# Nanobody mutants against an Okeania metallopeptidase domain protein

The target was a peptidase metallopeptidase domain-containing protein from Okeania.

Target sequence: MFALLAIKNIFHPLFTLPSFVIMYDILTGLALSPNATYGYDNSITPQLQALFNNTFNYIENRTYLDFQQVDYNTAEIKISIDSNTPYLGYAYFPGDRPINSDIFLSDELLYVENQYLQQYVISHEVVHAIGLNHTVRQDSVVSEVIDLNSLNLFPTAFDLWAIETNYLISQF

Starting nanobody, numbered sequentially along the chain: QLQLVESGGGLVQAGGSLRLSCTASGSTRIMGWFRQGPGKEREFVAVIGLKDGFAYYVDSVKGRFTISRDNAKNTLYLQMNSLKSEDTAVYYCAAISESNPDKAYWGKGTRVTVSS

Computed backbone of the complex, before any changes:
């Protein structure tokens, strides 16, 4: 109970999506094209970049997505710091909005000593930027039910299935 | 180019059963069924992951439909039981290719008509 409440205050709530697309709470029907690009602004340290690269590599080896690092200003997934957020991180879904698939980290995450927590937050926001919503399932990096002592550092088998299914739905 | 060929559609009485098949011309990463009823938009029915075996269904078919896959035959199945008139639709097979995962592929569809 306490761990669930504390984690819920760490992440930004996502907007509700049109009901005619949604079959499961994690699916949005909003997906990245297979050749997705990402880029870091100057505020993202080499250490945090390495943690993002771990997640991008993990996903591209197991899904339809191929990630290419490009300059921040041309990237589809723009990764930067938001100094005015109460959350450790947040991200936007793919789509037509101006900040599509952008990822924002808090200043506080830069100074977190627990690298496992850093990796978890980064994986959590990356799968949001790919188009996954929160889920009530516990076997997900975007679970609403979170145990700080047993974090999923990378997308689970359920998350990987959801990434693939979300793309299939987006093409229909 | 991955090709998907559906079969098994037809006319069936409400409460009856049908089994749809979809044969893929190559390896797939994920396969699923969609449908489009008269005057309606296409909607998701069910999907199954090749590697993880997870199957997910739209709520209206849970407990009545079962998606499965025969890896040796490269064939996806949809067992439809306890059919209702609202299940009347053209059913489409869809897949993401293992060798070319940047594309989703669709079959031409198979018609299912459920009579009362």
């Amino acid at each position: 109970m306490f761990a669930l409440l504390a984690i819920k205050n760490i992440f930004h709530p996502l907007f509700t999506l049109p009901s005619f697309v949604i079959m499961y709470d994690i699916l949005t029907g909003l997906a990245l094209s297979p050749n997705a690009t990402y880029g870091y602004d100057n505020s993202i340290t080499p250490q945090l970049q390495a943690l993002f690269n771990n997640t991008f590599n993990y996903i591209e080896n197991r899904t339809y997505l191929d990630f290419q690092q490009v300059d921040y200003n041309t990237a589809e997934i723009k990764i930067s710091i938001d100094s005015n957020t109460p959350y450790l991180g947040y991200a936007y879904f793919p789509g037509d909005r101006p900040i599509n698939s952008d990822i924002f980290l808090s200043d506080e995450l830069l100074y977190v000593e627990n690298q496992y927590l850093q990796q978890y937050v980064i994986s959590h926001e990356v799968v949001h930027a790919i188009g996954l919503n929160h889920t009530v399932r516990q076997d997900s990096v975007v679970s609403e039910v979170i145990d700080l002592n047993s974090l999923n550092l990378f997308p689970t088998a359920f998350d990987l299935w959801a990434i693939e299914t979300n793309y299939l739905i987006s093409q229909f | 180019q991955l090709q998907l060929v559906e079969s098994g559609g037809g006319l069936v009485q409400a409460g009856g059963s049908l089994r749809l098949s979809c044969t893929a011309s190559g390896s797939t990463r994920i396969m699923g069924w969609f449908r489009q009823g008269p005057g309606k938009e296409r909607e998701f029915v069910a999907v199954i992951g090749l590697k993880d075996g997870f199957a997910y269904y739209v709520d209206s078919v849970k407990g009545r439909f079962t998606i499965s896959r025969d890896n040796a035959k490269n064939t996806l199945y949809l067992q439809m039981n306890s059919l209702k008139s609202e299940d009347t639709a053209v059913y489409y097979c869809a897949a993401i290719s293992e060798s070319n995962p940047d594309k989703a592929y669709w079959g031409k569809g198979t018609r299912v008509t459920v009579s009362s």

All structures and binding effects described here were predicted by computation, not measured.

## 1. Tyr56Trp

Taken on its own, the binder swap Tyr56Trp appeared binding-neutral in the prediction. Tyr56 had rested against target Tyr24, Phe158 and Trp161, and tryptophan kept the latter two. The starting nanobody remained the template, the best design so far on which each mutant was built.

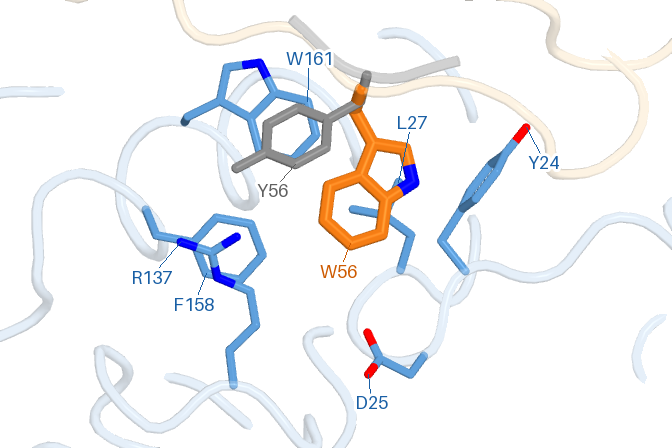
Tyr56Trp near target Tyr24, Phe158 and Trp161, with the old side chain gray, the new one orange and target residues blue. Dashes in these pictures mark polar contacts in a single prediction; only those that persist from model to model count as bonds in the text.

## 2. Val47Leu and Asp52Tyr

Predicted affinity for the Val47Leu, Asp52Tyr mutant went down. Val47 had sat against target Trp161 and Thr165, while Asp52 only grazed Ala157 and Trp161. The mutant could not be placed reliably, and neither swap could be singled out.

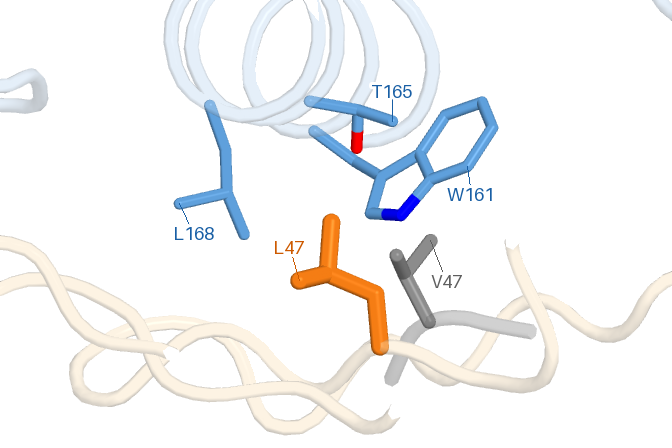
Val47Leu beside target Trp161, Thr165 and Leu168.

## 3. Ile30Gly

The Ile30Gly mutant's affinity was estimated to be lower than the template's. Ile30 had covered Glu164 and Thr165 on a target helix. The new binding geometry was uncertain, but removing the side chain probably cost that packing and may have loosened the backbone.

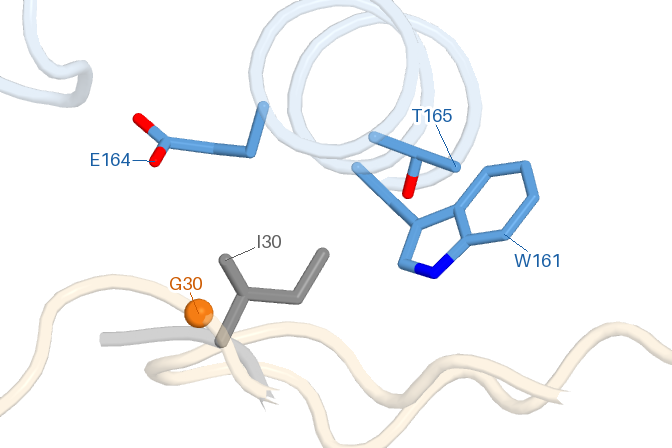
Ile30Gly facing target Trp161, Glu164 and Thr165.

## 4. Ala94Met

When the binder took on Ala94Met, the modelled result was essentially no change in binding. Both side chains touched target Leu168. Elsewhere, binder Ile30, Phe34 and Val47 lost contact with target Thr165, Ile169 and Trp161, respectively, which may have offset any benefit of a larger hydrophobic group. The template kept alanine.

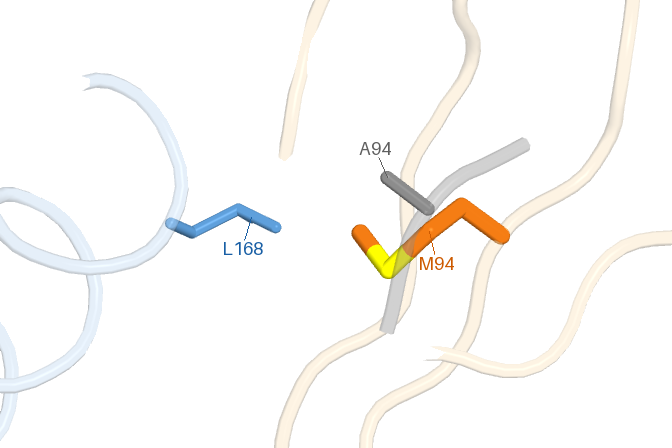
Ala94Met next to target Leu168.

## 5. Ala94Lys and Ala95Val

Taken together, Ala94Lys and Ala95Val were predicted to disfavor binding. Ala94 had leaned on target Leu168, which Ala95 scarcely reached. No dependable complex emerged. A charged lysine would plausibly suit that nonpolar patch poorly, although the valine could also have contributed.

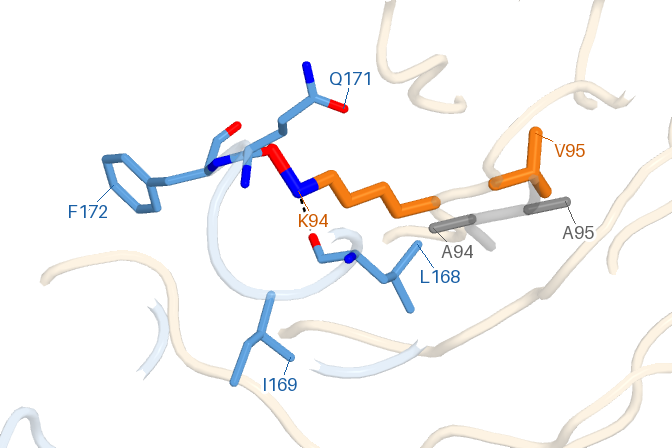
Ala94Lys and Ala95Val with target Leu168, Ile169, Gln171 and Phe172.

## 6. Phe54Thr

Predicted affinity for the Phe54Thr mutant fell. The binder's phenyl ring had lain against target Phe158 and Trp161. The mutant's placement was unresolved, but a small, polar threonine was probably a poor substitute on this aromatic surface.

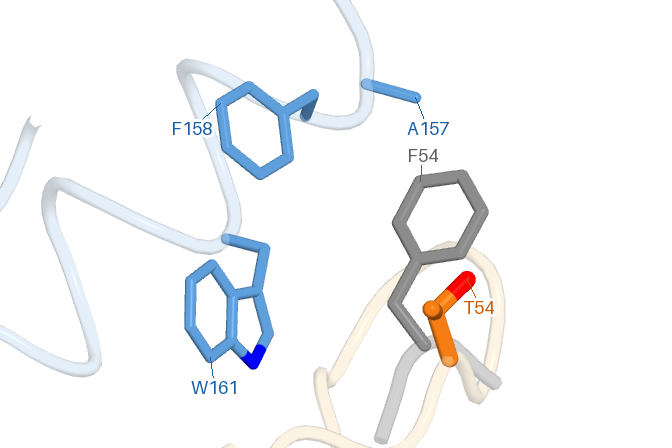
Phe54Thr, overlaid on the template's pose, near target Ala157, Phe158 and Trp161.

## 7. Tyr56Trp and Ala94Thr

With Tyr56Trp and Ala94Thr, affinity was estimated to be below the template's. Tyr56 had met target Tyr24, Phe158 and Trp161, and Ala94 had met Leu168; the new contacts could not be assigned. Since Tyr56Trp alone had been neutral, the likely cause was the polar threonine near Leu168, or the combination.

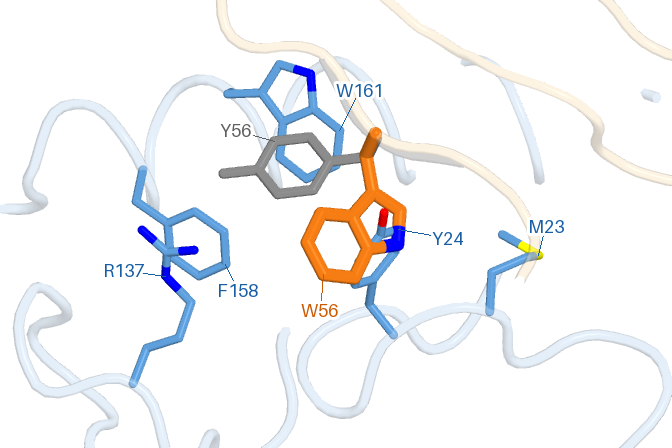
Tyr56Trp, overlaid on the template's pose, near target Tyr24, Phe158 and Trp161.

## 8. Phe54Tyr and Tyr56Asp

Giving the binder Phe54Tyr and Tyr56Asp resulted in a computed loss of binding. Both original rings had engaged target Phe158 and Trp161, and the mutant had no trustworthy bound model. Burying a new hydroxyl or a carboxylate there could have been costly, but their effects were not separated.

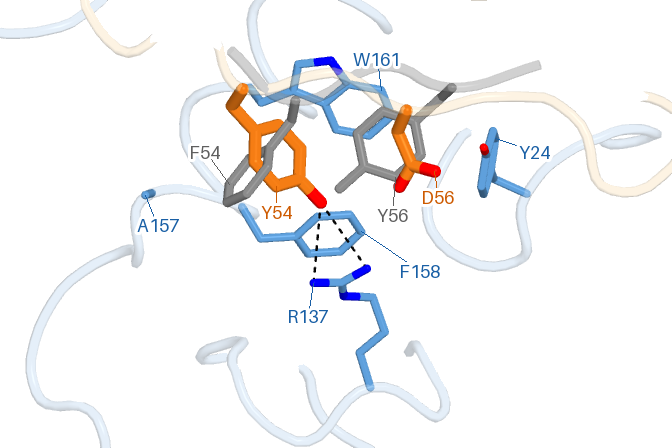
Phe54Tyr and Tyr56Asp among target Tyr24, Phe158 and Trp161.

## 9. Ala95Ile and Pro101Thr

As a pair, Ala95Ile and Pro101Thr appeared to disfavor predicted binding strongly. Ala95 had only brushed target Leu168, whereas Pro101 had rested on target Tyr64. With the mutant's position uncertain, crowding at 95 and loss of proline's rigidity both remained possible explanations.

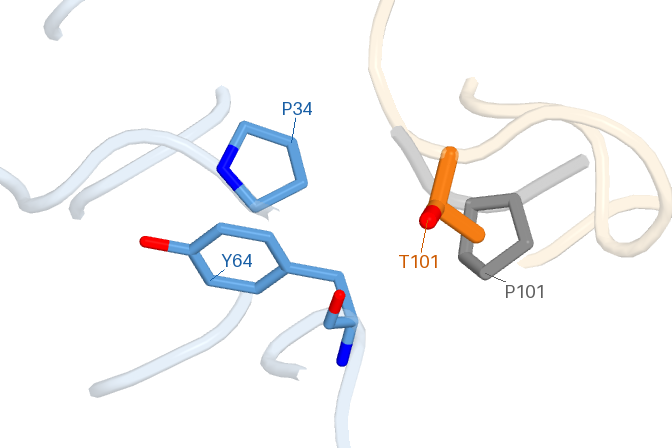
Pro101Thr, superimposed on the template's pose, beside target Pro34 and Tyr64.

## 10. Ile30Tyr

Predicted affinity for the Ile30Tyr mutant dropped sharply. Isoleucine had fitted against target Glu164 and Thr165, and no reliable arrangement was found for tyrosine. Together with the glycine result, this suggested room for a medium-sized aliphatic group, with a long aromatic one probably crowding the helix.

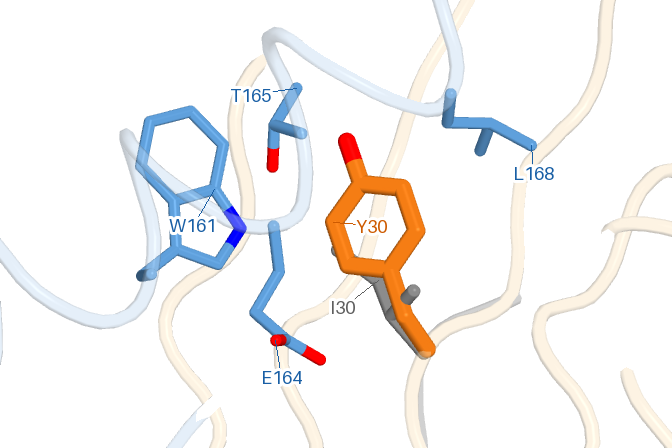
Ile30Tyr, superimposed on the template's pose, facing target Trp161, Glu164 and Thr165.

## 11. Val47Ile and Ala55Thr

The Val47Ile, Ala55Thr mutant's affinity was estimated to be far higher than the template's. Binder residue 47 kept target Thr165 and exchanged Trp161 for Ile169. Thr55 lightly touched Trp161, where alanine had made no steady contact. Binder Ile30 also gained target Trp161, and binder Ile96 gained Glu164.

The nanobody seemed to sit more snugly along the helix, perhaps helped by isoleucine's extra carbon, though neither swap was tested alone. This mutant became the template.

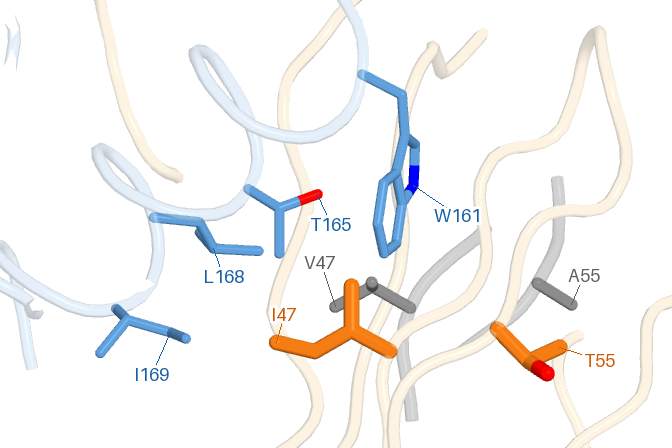
Val47Ile and Ala55Thr with target Trp161, Thr165, Leu168 and Ile169.

## 12. Asp102Gln

When the binder took on Asp102Gln, the result was an improvement in predicted binding. Residue 102 retained its contact with target Pro34 and the hydrogen bond from its own backbone to Tyr167. Glutamine added packing against target Tyr64 and hydrogen bonds to the Tyr64 backbone and to Asp66. Its longer, neutral amide can donate hydrogen bonds, which probably suited a spot beside an acidic residue. The swap joined the template.

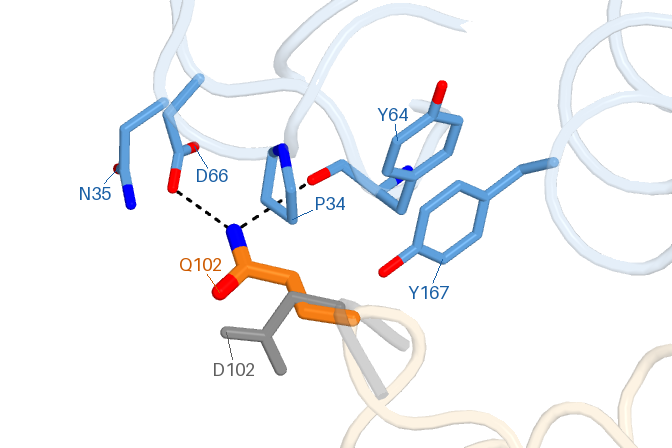
Asp102Gln among target Pro34, Tyr64, Asp66 and Tyr167.

## 13. Ile47Leu

Taken on its own, Ile47Leu appeared to disfavor binding in the model. Both isomers touched target Thr165 and Ile169, so the contacts did not explain the difference. A preference for branching close to the backbone, as in valine and isoleucine, would fit both leucine mutants. Ile47 stayed.

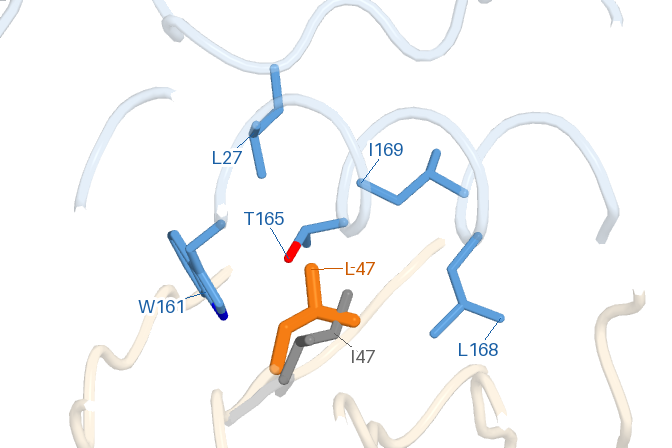
Ile47Leu near target Trp161, Thr165 and Ile169.

## 14. Tyr56Trp and Ile96His

Predicted affinity for the Tyr56Trp, Ile96His mutant went down steeply. In this template, Tyr56 hydrogen-bonded to target Asp25 and lay against Asp25, Leu27 and Trp161, while Ile96 covered target Glu164 and Leu168. The mutant gave no credible complex. A polar histidine may have spoiled the helix packing, but tryptophan had been neutral only in the earlier template and could not be cleared.

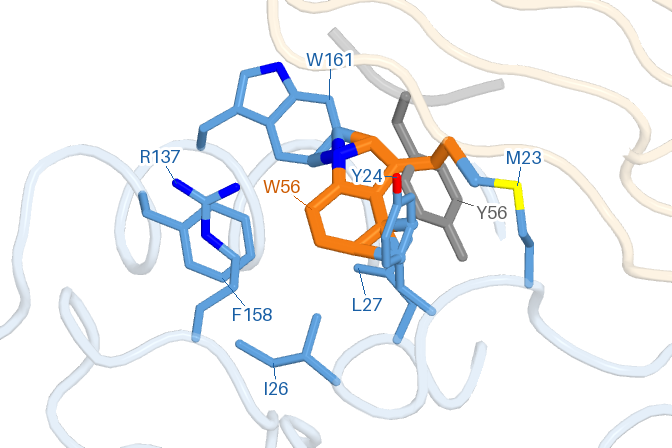
Tyr56Trp near target Tyr24, Leu27, Phe158 and Trp161.

## 15. Tyr56Met

The Tyr56Met mutant's affinity was estimated to be close to the template's. Methionine kept target Leu27 and Trp161 but lost Asp25, and binder Phe44 picked up target Tyr24. The tyrosine's hydrogen bond thus seemed dispensable when hydrophobic packing remained. The template was unchanged.

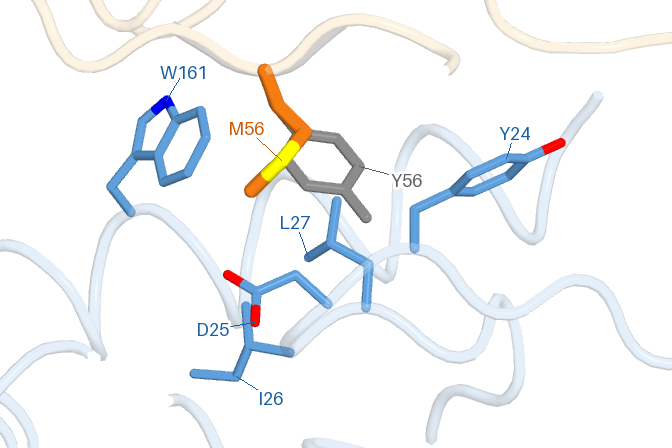
Tyr56Met beside target Tyr24, Asp25, Leu27 and Trp161.

## 16. Ala104Pro

Giving the binder Ala104Pro brought a computed improvement in binding. Alanine had reached only target Gln171, whereas proline also met Tyr167 and Leu168. Its ring probably filled more of the helix surface and may have stiffened the binder's loop. Binder Arg29 lost its packing against target Glu164 but kept their salt bridge. Pro104 was carried forward.

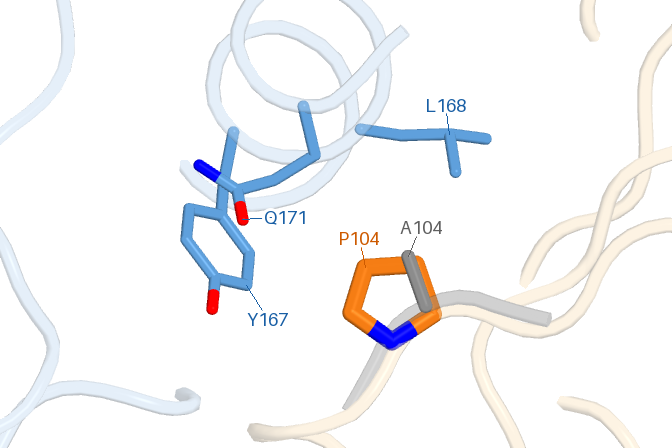
Ala104Pro with target Tyr167, Leu168 and Gln171.

## 17. Arg29His and Gln102Tyr

Taken together, Arg29His and Gln102Tyr were predicted to disfavor binding strongly. His29 made a hydrogen bond to target Glu164 in place of the salt bridge. Tyr102 lay against target Thr63, Tyr64 and Glu164, giving up Pro34 and the hydrogen bonds to Tyr64, Asp66 and Tyr167. Binder Pro104 also lost target Leu168. The new packing apparently could not replace the polar interactions, though each swap's share was unknown. Neither was kept.

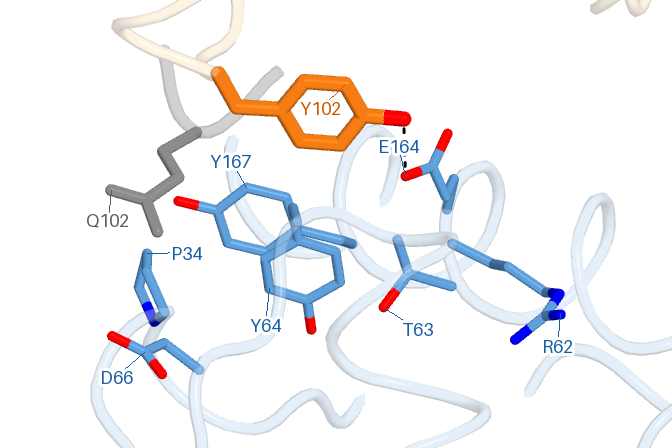
Gln102Tyr among target Thr63, Tyr64, Asp66, Glu164 and Tyr167.

## Final design and target preferences

The best design was mutant 16, carrying Val47Ile, Ala55Thr, Asp102Gln and Ala104Pro. It was predicted to bind far better than the starting nanobody, and its interface was modelled with confidence.

Final sequence: QLQLVESGGGLVQAGGSLRLSCTASGSTRIMGWFRQGPGKEREFVAIIGLKDGFTYYVDSVKGRFTISRDNAKNTLYLQMNSLKSEDTAVYYCAAISESNPQKPYWGKGTRVTVSS

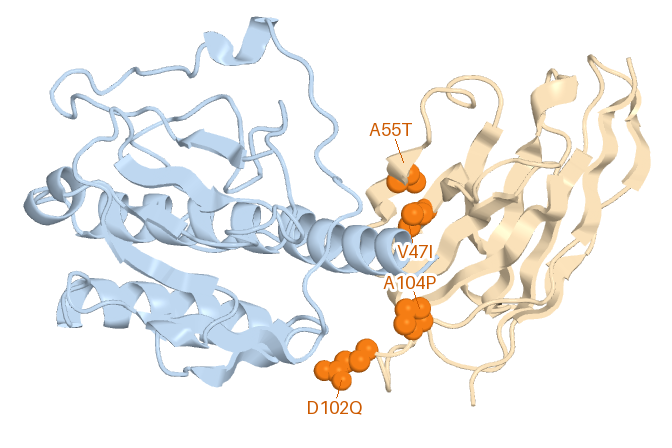
The whole final complex, with the target pale blue, the binder pale orange and side chains that differ from the start as orange spheres.

The predictions favored a largely hydrophobic binder face along the target's helical stretch from Ala157 to Gln171. Branched aliphatic side chains suited binder positions 30 and 47, both on target Thr165, and phenylalanine suited 54, against target Phe158 and Trp161. Position 56 accepted tyrosine, tryptophan or methionine as single swaps, 94 accepted alanine or methionine, and proline was preferred to alanine at 104. Binder Phe34, Ile96 and Trp106 also covered target Leu168, and Pro101 met target Tyr64, but none of these was varied alone.

Among polar contacts, the models favored glutamine at binder 102, donating hydrogen bonds to target Asp66 and the Tyr64 backbone. The best design also retained the salt bridge from Arg29 to target Glu164.

The predictions argued against glycine or tyrosine at binder 30, leucine at 47 and threonine at 54. Less certainly, because the evidence came from paired swaps, they discouraged lysine or threonine at 94, aspartate at 56, histidine at 96, extra bulk at 95, tyrosine at 102, and replacing Arg29 or Pro101.